# Mutations in a nanobody designed against UPF0122 protein E7322_07485

The target is UPF0122 protein E7322_07485 from Clostridia, and the chain shown may be a single domain of it. The site is largely helical and draws on its N-terminal region, its middle and its C-terminal end. The binder is a 112-residue nanobody, numbered sequentially along its chain. All structures and binding effects described here come from computation, and none has been measured.

Target sequence: MEKRVELTRLLDFYGGLLTEHRREIMRMHLEEDLSLQEIADNMDITRQGVHDALGKAQKQLEEYEQKLGLLKRYQFLQKALTECEIALQEKTDTARKKALDLIKEIKLSER

Starting nanobody: EVQLVESGGGLVQAGGSLRLSCVASGIISRNHLMAWYRQPPGNERDWVATIYRDVTLYADSVKGRFTVSRDNAKNTLYLQMNSLEPEDTATYYCWDQPRNIWGQGTLVTVSS

Here is the predicted structure of the unmutated complex.
């Protein structure tokens, strides 16, 4: 997963756990594609201050993912469901058993 | 249409304890990331504690004093607040992350 897409997903999952200041700076950077100077002007702070806030926000989001794993869970579910869908299209007994095993794995992980 | 309702706030002396509840009108499961926030008078809403599955996280200012927990059979999130300080005075809100909904809040006042 491309790093910018990953951070955007992490912001969607964990943005509420950031300070409003860090969340807004990260949103301007990732979603509005503003330069550091443009963000600095909007927030009435220095460009270096924006750079530092982005670095701290990214570190916080990555630490929350390390502890909580919402992105990891999302990626597992998407992969497992996609594999299940593909297997069911093959219409063989082996593919049916693979799909059932995937469903069992999903159910166990979501208990 | 799902709603969150906080309760258990009130006036307490410094050093005291309170237990807040947040009751959801719909199902919450262990796979719902839920959190407590607080808004001190005249200030912005601050994150307090989060629970997701078996993991709990706390803001540094409350670590060791507050405990978040839940009873999914009752669709209820709890916040046990011990060793309360005047700086803990705030309206406390619960948040259900998958639905992105907030409760109306419950006021906690800690007097010296």
């Amino acid at each position: 997963m491309e790093k910018r897409v990953e951070l955007t997903r992490l912001l969607d999952f964990y943005g509420g756990l950031l300070t409003e200041h860090r969340r807004e700076i990260m949103r301007m950077h990732l979603e509005e594609d503003l330069s550091l100077q443009e963000i600095a002007d909007n927030m009435d702070i220095t460009r270096q201050g924006v750079h530092d806030a982005l670095g701290k926000a990214q570190k916080q989001l990555e630490e929350y993912e390390q502890k909580l794993g919402l992105l990891k869970r999302y990626q597992f579910l998407q992969k497992a469901l996609t594999e299940c869908e593909i297997a069911l299209q093959e219409k063989t007994d082996t593919a049916r058993k693979k799909a059932l095993d995937l469903i069992k794995e999903i159910k166990l992980s979501e208990r | 249409e799902v709603q969150l309702v906080e309760s258990g706030g009130g006036l307490v002396q410094a050093g005291g304890s309170l237990r807040l509840s947040c009751v959801a009108s719909g199902i919450i499961s262990r796979n719902h990331l839920m959190a407590w926030y607080r808004q001190p008078p005249g200030n912005e809403r601050d994150w307090v504690a989060t629970i997701y599955r078996d993991v709990t996280l706390y803001a540094d200012s409350v670590k060791g004093r507050f405990t978040v927990s839940r009873d999914n059979a009752k669709n209820t999130l709890y916040l046990q607040m011990n060793s309360l300080e005047p700086e803990d005075t705030a309206t406390y809100y619960c948040w259900d992350q998958p639905r992105n909904i907030w409760g109306q809040g419950t006021l906690v006042t800690v007097s010296s």

In the starting model, binder Y52, V55 and L57 of CDR2 cover a hydrophobic patch formed by target Y64, L68 and L70. Binder R30 and N31 of CDR1, with R53 of CDR2, hydrogen bond to the backbone of the target's last residues, S109 to R111. From the framework, Y37 and W47 meet target G16 and L17, while E44 lies near the similarly charged target E20.

Each variant carries one mutation and is compared with the working design, meaning the best design up to that point.

## Variant 1: Q97L

Q97L, in CDR3, gives a large predicted loss. The glutamine only grazes target F13, and with leucine the complex cannot be modelled reliably. A hydrophobic side chain might seem a natural partner for phenylalanine, but the glutamine may be needed for its polarity or for the shape of the loop.

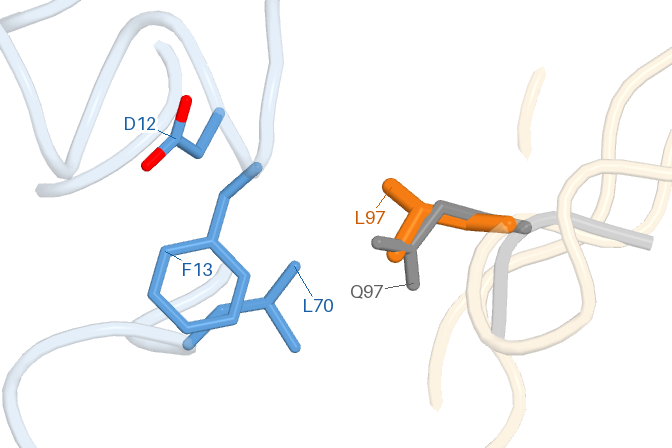
Q97L beside target D12, F13 and L70, with the old side chain in gray, the new one in orange and target residues in blue. Here and below, any dashes link polar atoms that lie close in one sampled model; the text counts only contacts that most of the models share.

## Variant 2: R53H

A predicted loss follows R53H in CDR2. The arginine hydrogen bonds to the backbone of target S109 and forms a salt bridge with E110, although it also lies near the positive R73. Histidine keeps no lasting hold on the target, probably because it is shorter and mostly uncharged. A new contact between binder N31 and target E110 does not make up the difference.

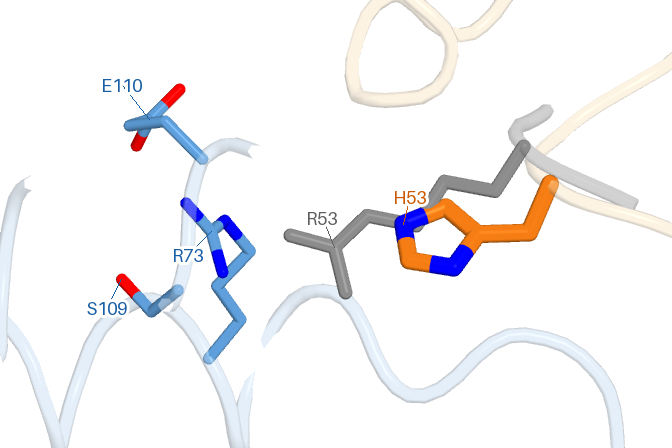
R53H with target R73, S109 and E110.

## Variant 3: L57Q

The CDR2 mutation L57Q produces a large predicted loss. Leucine rests against target Y64 and L68, whereas the glutamine variant has no dependable binding arrangement. The likely cost is placing an amide, which needs water or hydrogen-bond partners, against a nonpolar surface.

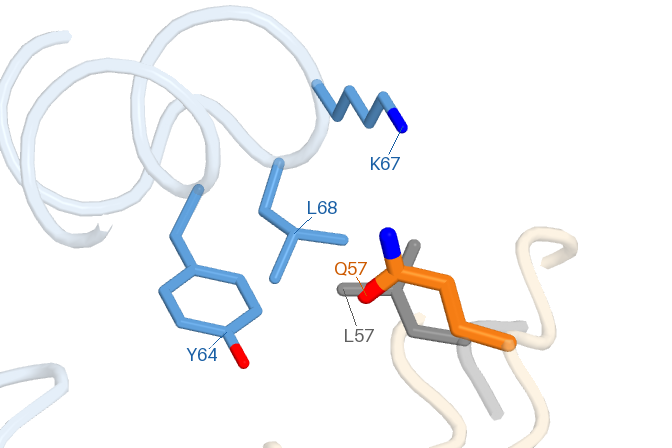
L57Q with target Y64, K67 and L68.

## Variant 4: Q97F

With Q97F, the predicted loss is large. The glutamine's light touch on target F13 gives way to a complex too uncertain to interpret. Both an aliphatic and an aromatic replacement fare badly, which suggests that this CDR3 position has little use for hydrophobic bulk.

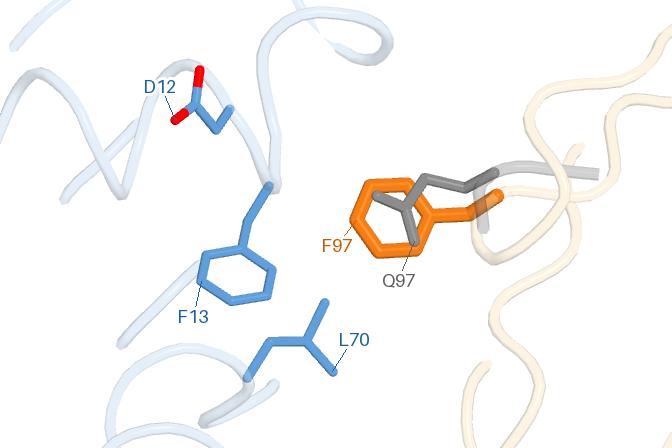
Q97F with target D12, F13 and L70.

## Variant 5: N31S

N31S in CDR1 leads to a predicted loss. Asparagine hydrogen bonds to the backbone of target E110, and serine bonds to the same residue but no longer to its backbone. The reach and geometry of the amide may suit this spot better than a short hydroxyl does.

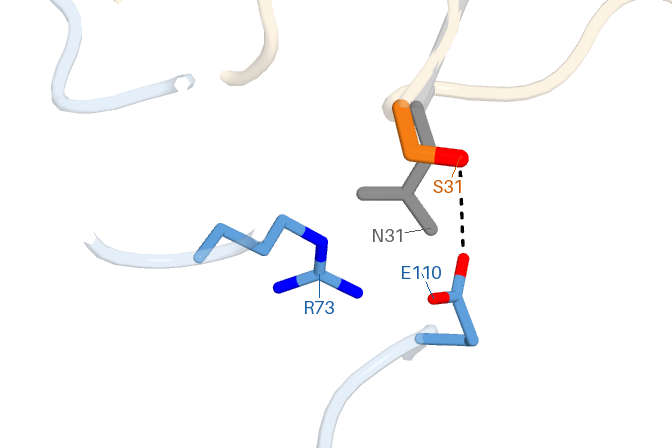
N31S with target R73 and E110.

## Variant 6: Y52R

Y52R in CDR2 brings a predicted gain and becomes the working design. Tyrosine lies against target L68 and L70. Arginine keeps the L70 contact and adds a hydrogen bond to the L68 backbone, while binder T50 moves into contact with L68. The arginine is close to the positive target R73, but binder R53 no longer is. Arginine may fit because its nonpolar stem can lie on leucine while its tip donates to a backbone carbonyl.

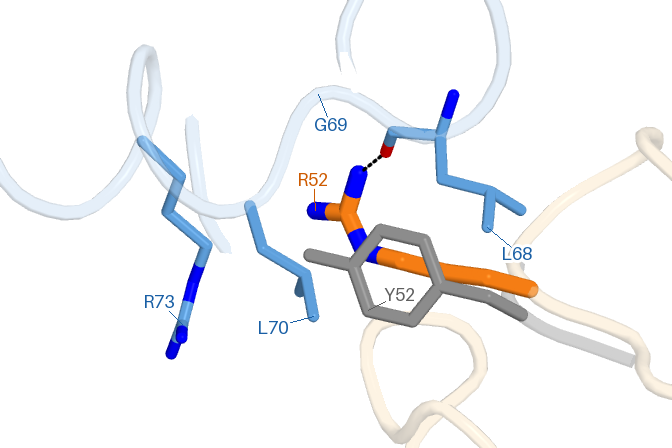
Y52R with target L68, G69, L70 and R73.

## Variant 7: V55Y

Introducing V55Y into CDR2 results in a predicted loss. Valine touches both target K67 and L68, but tyrosine keeps only K67. Although binder R52 picks up contact with L68, the ring appears to fit this part of the helix less well than the compact valine.

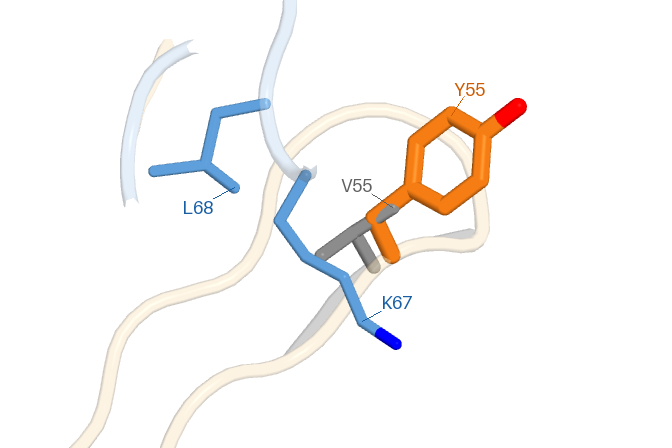
V55Y with target K67 and L68.

## Variant 8: L33I

L33I, in CDR1, causes a large predicted loss. Both isomers sit against target Y14 and L70, and the only contact to disappear is between binder T50 and target L68. That hardly accounts for the size of the effect. Isoleucine branches closer to the backbone, which could disturb the fit of its neighbours.

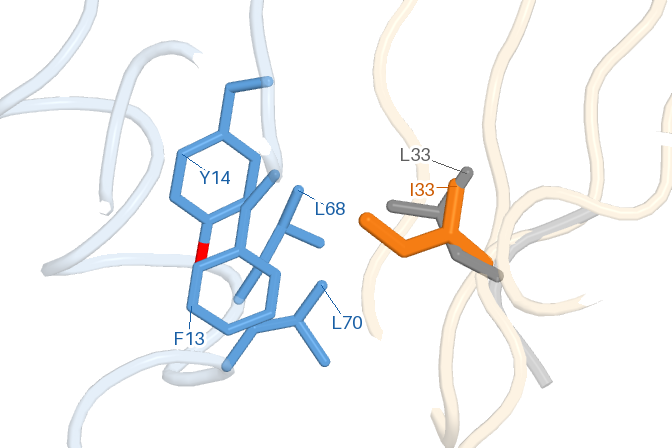
L33I with target F13, Y14, L68 and L70.

## Variant 9: R30E

The charge reversal R30E in CDR1 shows a predicted loss. Arginine lies along target R111 and hydrogen bonds to its backbone, while glutamate merely brushes it. Binder N31 gains a bond to the target S109 backbone. Opposite charges might be expected to pair, but R111 ends the modelled chain, and its terminal carboxylate may discourage an acidic neighbour.

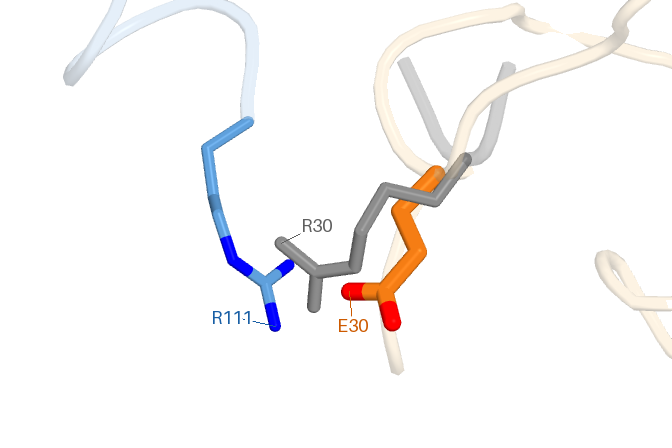
R30E with target R111.

## Variant 10: S29V

S29V in CDR1 carries a large predicted loss. Serine makes only marginal contact with target E110 and valine makes none that persists, while binder N31 gains a hydrogen bond to the target R111 backbone. These small changes leave the outcome unexplained, though a branched hydrophobic residue may distort the loop.

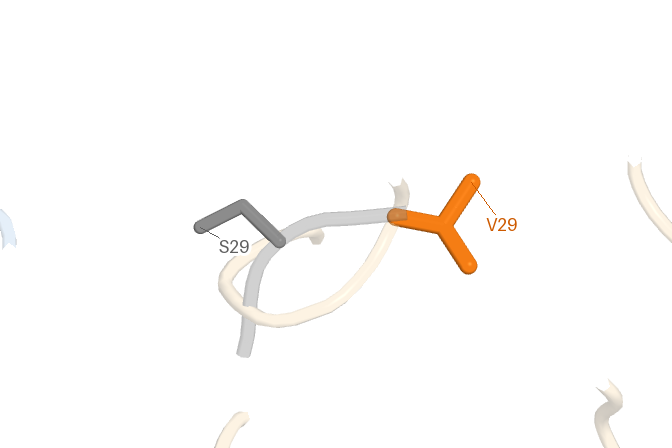
S29V, with the old binder laid onto the new pose and no target residue near enough to draw.

## Variant 11: N31L

A large predicted loss accompanies N31L. The hydrogen bond to the backbone of target E110 disappears, and leucine only skims S109 and R111. Leucine is close to asparagine in size, so the missing polar group is the likely cause.

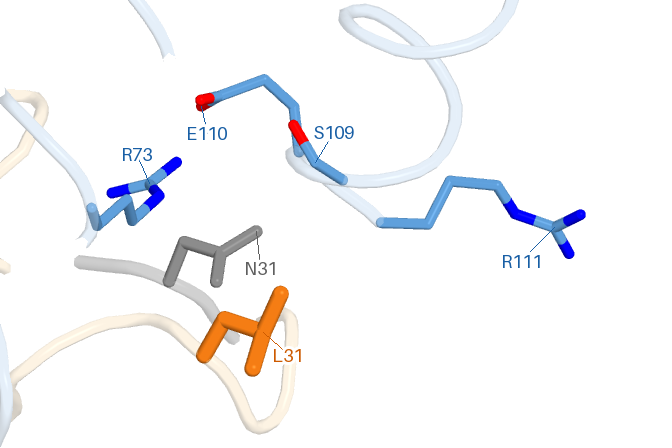
N31L with target R73, S109, E110 and R111.

## Variant 12: R52F

R52F leaves predicted binding essentially unchanged and is not carried forward. Phenylalanine lies against target L68 and L70, giving up the arginine's backbone hydrogen bond but also its proximity to R73. Binder R53 forms a salt bridge with target E110 while coming nearer R73, and binder E44 touches target E20. Binder L33, T50 and V55 lose contact with target Y14, L68 and K67, respectively. These changes seem to balance, so position 52 does not strictly need a charge or a hydrogen bond.

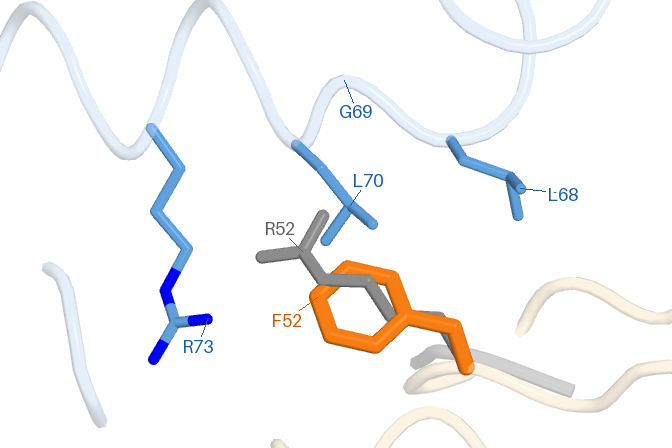
R52F with target L68, G69, L70 and R73.

## Variant 13: N31Y

For N31Y, the result is a large predicted loss. Tyrosine gives up the bond to the target E110 backbone, bonds to the S109 backbone instead, and spreads across R73, S109 and E110. Binder R52 also gains contact with target L68. Broader contact does not help here, perhaps because the ring crowds a place suited to a small polar group.

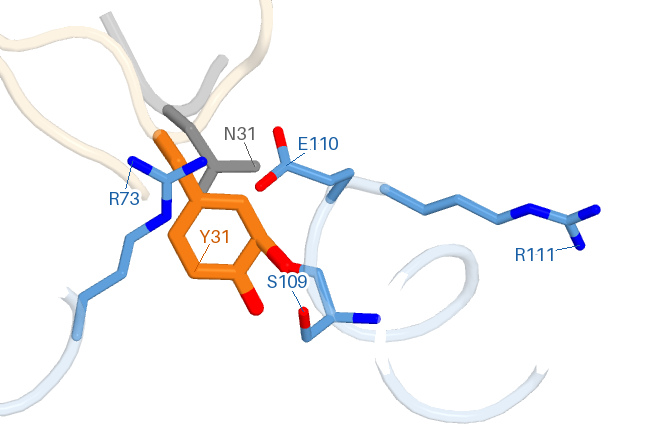
N31Y with target R73, S109, E110 and R111.

## Variant 14: H32Y

H32Y in CDR1 makes no appreciable predicted difference, and histidine stays. Neither side chain engages the target consistently, although binder R52 gains contact with target L68. Exchanging one polar ring for another seems to matter little at this position.

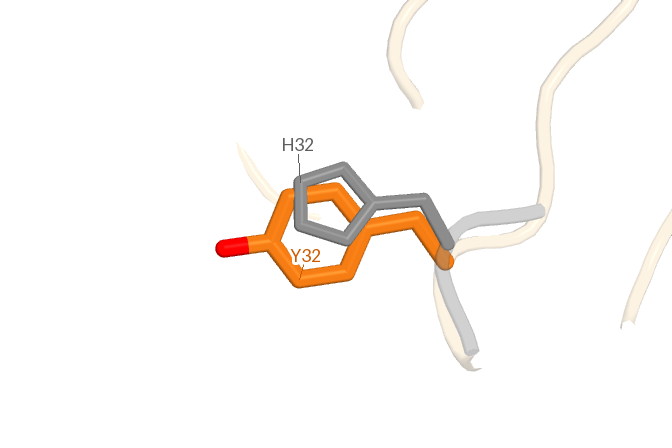
H32Y, with no target residue near enough to draw.

## Variant 15: R30Y

The prediction for R30Y is neutral, so arginine is kept. Tyrosine still lies along target R111, now with a hydrogen bond between the two backbones. Binder S29 and N31 also bond to the R111 backbone. N31 trades its bond to the target E110 backbone for another to that residue, and binder L33 loses target Y14. Given the result with glutamate, sustained contact with R111 appears more important than a positive charge.

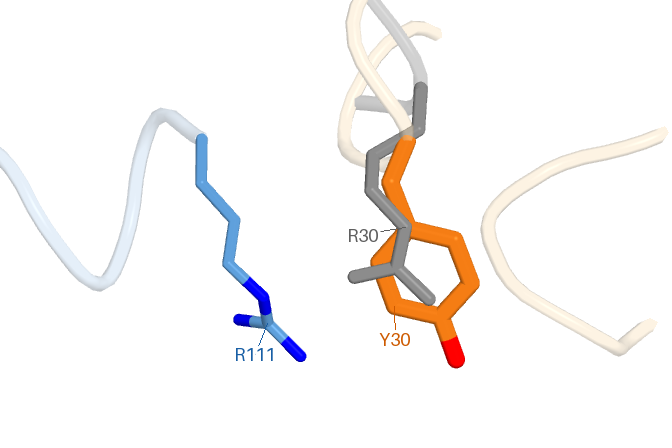
R30Y with target R111.

## Variant 16: H32I

H32I yields a predicted gain and joins Y52R in the working design. Isoleucine, like histidine, has no consistent contact with the target. Binder R52 gains contact with target L68, but it does so with the neutral H32Y too, so the contacts do not explain the gain. Isoleucine may help to shape CDR1 between N31 and L33.

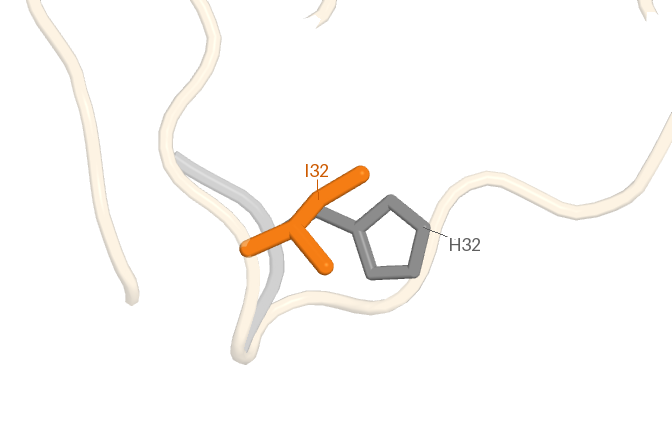
H32I, with no target residue near enough to draw.

## Variant 17: V55G

Removing the side chain with V55G gives a large predicted loss. Valine touches target K67 and L68, whereas the glycine variant cannot be placed on the target with confidence. Glycine offers no hydrophobic cover and may also loosen CDR2. Together with V55Y, this points to a preference for a nonpolar residue of modest size.

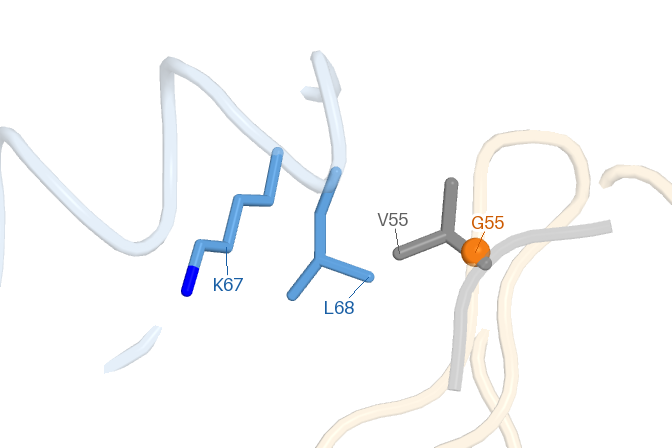
V55G with target K67 and L68, the variant laid onto the earlier design's pose.

## Variant 18: N31L

N31L, now alongside I32, again produces a large predicted loss. Asparagine both rests against target E110 and bonds to its backbone, and with leucine no trustworthy complex emerges. The apparent need for a small polar residue holds with either neighbour at position 32.

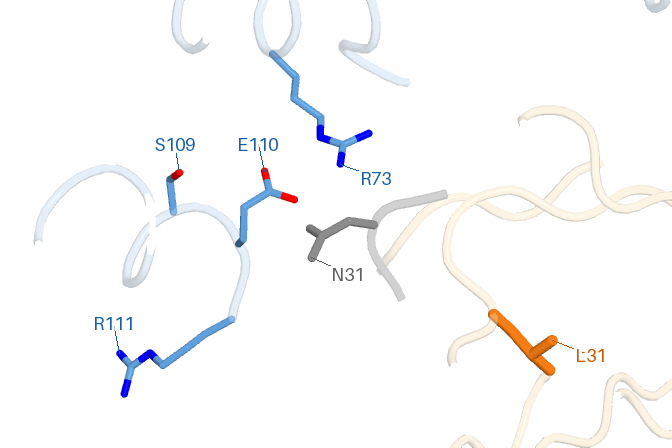
N31L with target R73, S109, E110 and R111, the variant laid onto the earlier design's pose.

## Variant 19: R53Y

R53Y registers a predicted loss. Tyrosine preserves the arginine's hydrogen bond to the backbone of target S109, while binder N31 shifts from the target E110 backbone to another bond with that residue. The S109 bond alone is evidently not enough. Histidine and tyrosine both lack the flexibility and full positive charge of arginine, which may suit the acidic groups at the target's end.

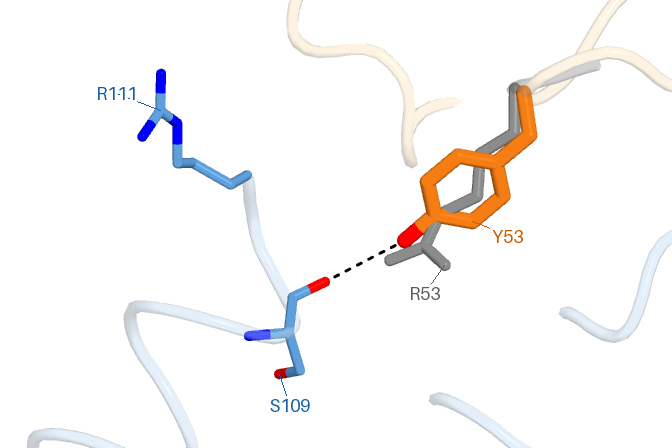
R53Y with target S109 and R111.

## The final design

The best design overall is variant 16, which carries H32I and Y52R. It shows a large predicted gain over the starting nanobody, and its interface is modelled with moderate confidence.

Final nanobody: EVQLVESGGGLVQAGGSLRLSCVASGIISRNILMAWYRQPPGNERDWVATIRRDVTLYADSVKGRFTVSRDNAKNTLYLQMNSLEPEDTATYYCWDQPRNIWGQGTLVTVSS

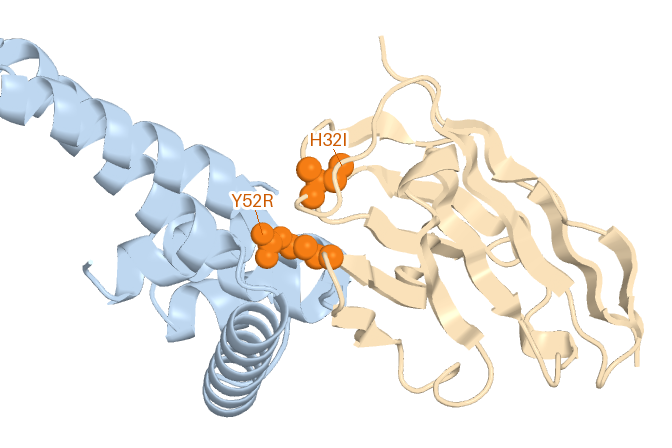
The whole final complex, with the target in pale blue, the binder in pale orange and side chains that differ from the start as orange spheres.

## What this target wants from a binder

The predictions favor close-fitting nonpolar side chains over the patch around target L68: leucine at binder position 33 against Y14 and L70, valine at 55 against K67 and L68, and leucine at 57 against Y64 and L68. At binder position 52, arginine covers both target leucines and bonds to the L68 backbone, and phenylalanine does about as well. Binder Y37, W47 and T50 extend the interface to target G16 and L17, but they are not varied.

At the target's C-terminal end, the predictions favor asparagine at binder position 31 for E110, arginine at 53 for S109, and arginine or tyrosine at 30 to lie along R111. They also favor isoleucine at 32 and keeping S29 and Q97, although these residues make little or no direct contact.

The changes predicted to hurt are a polar residue at binder position 57, glycine or a large ring at 55, isoleucine at 33, an acid at 30, histidine or tyrosine at 53, and hydrophobic replacements at 29 and 97. Every replacement tried at 31 is also a predicted loss, the nonpolar and bulky ones most of all.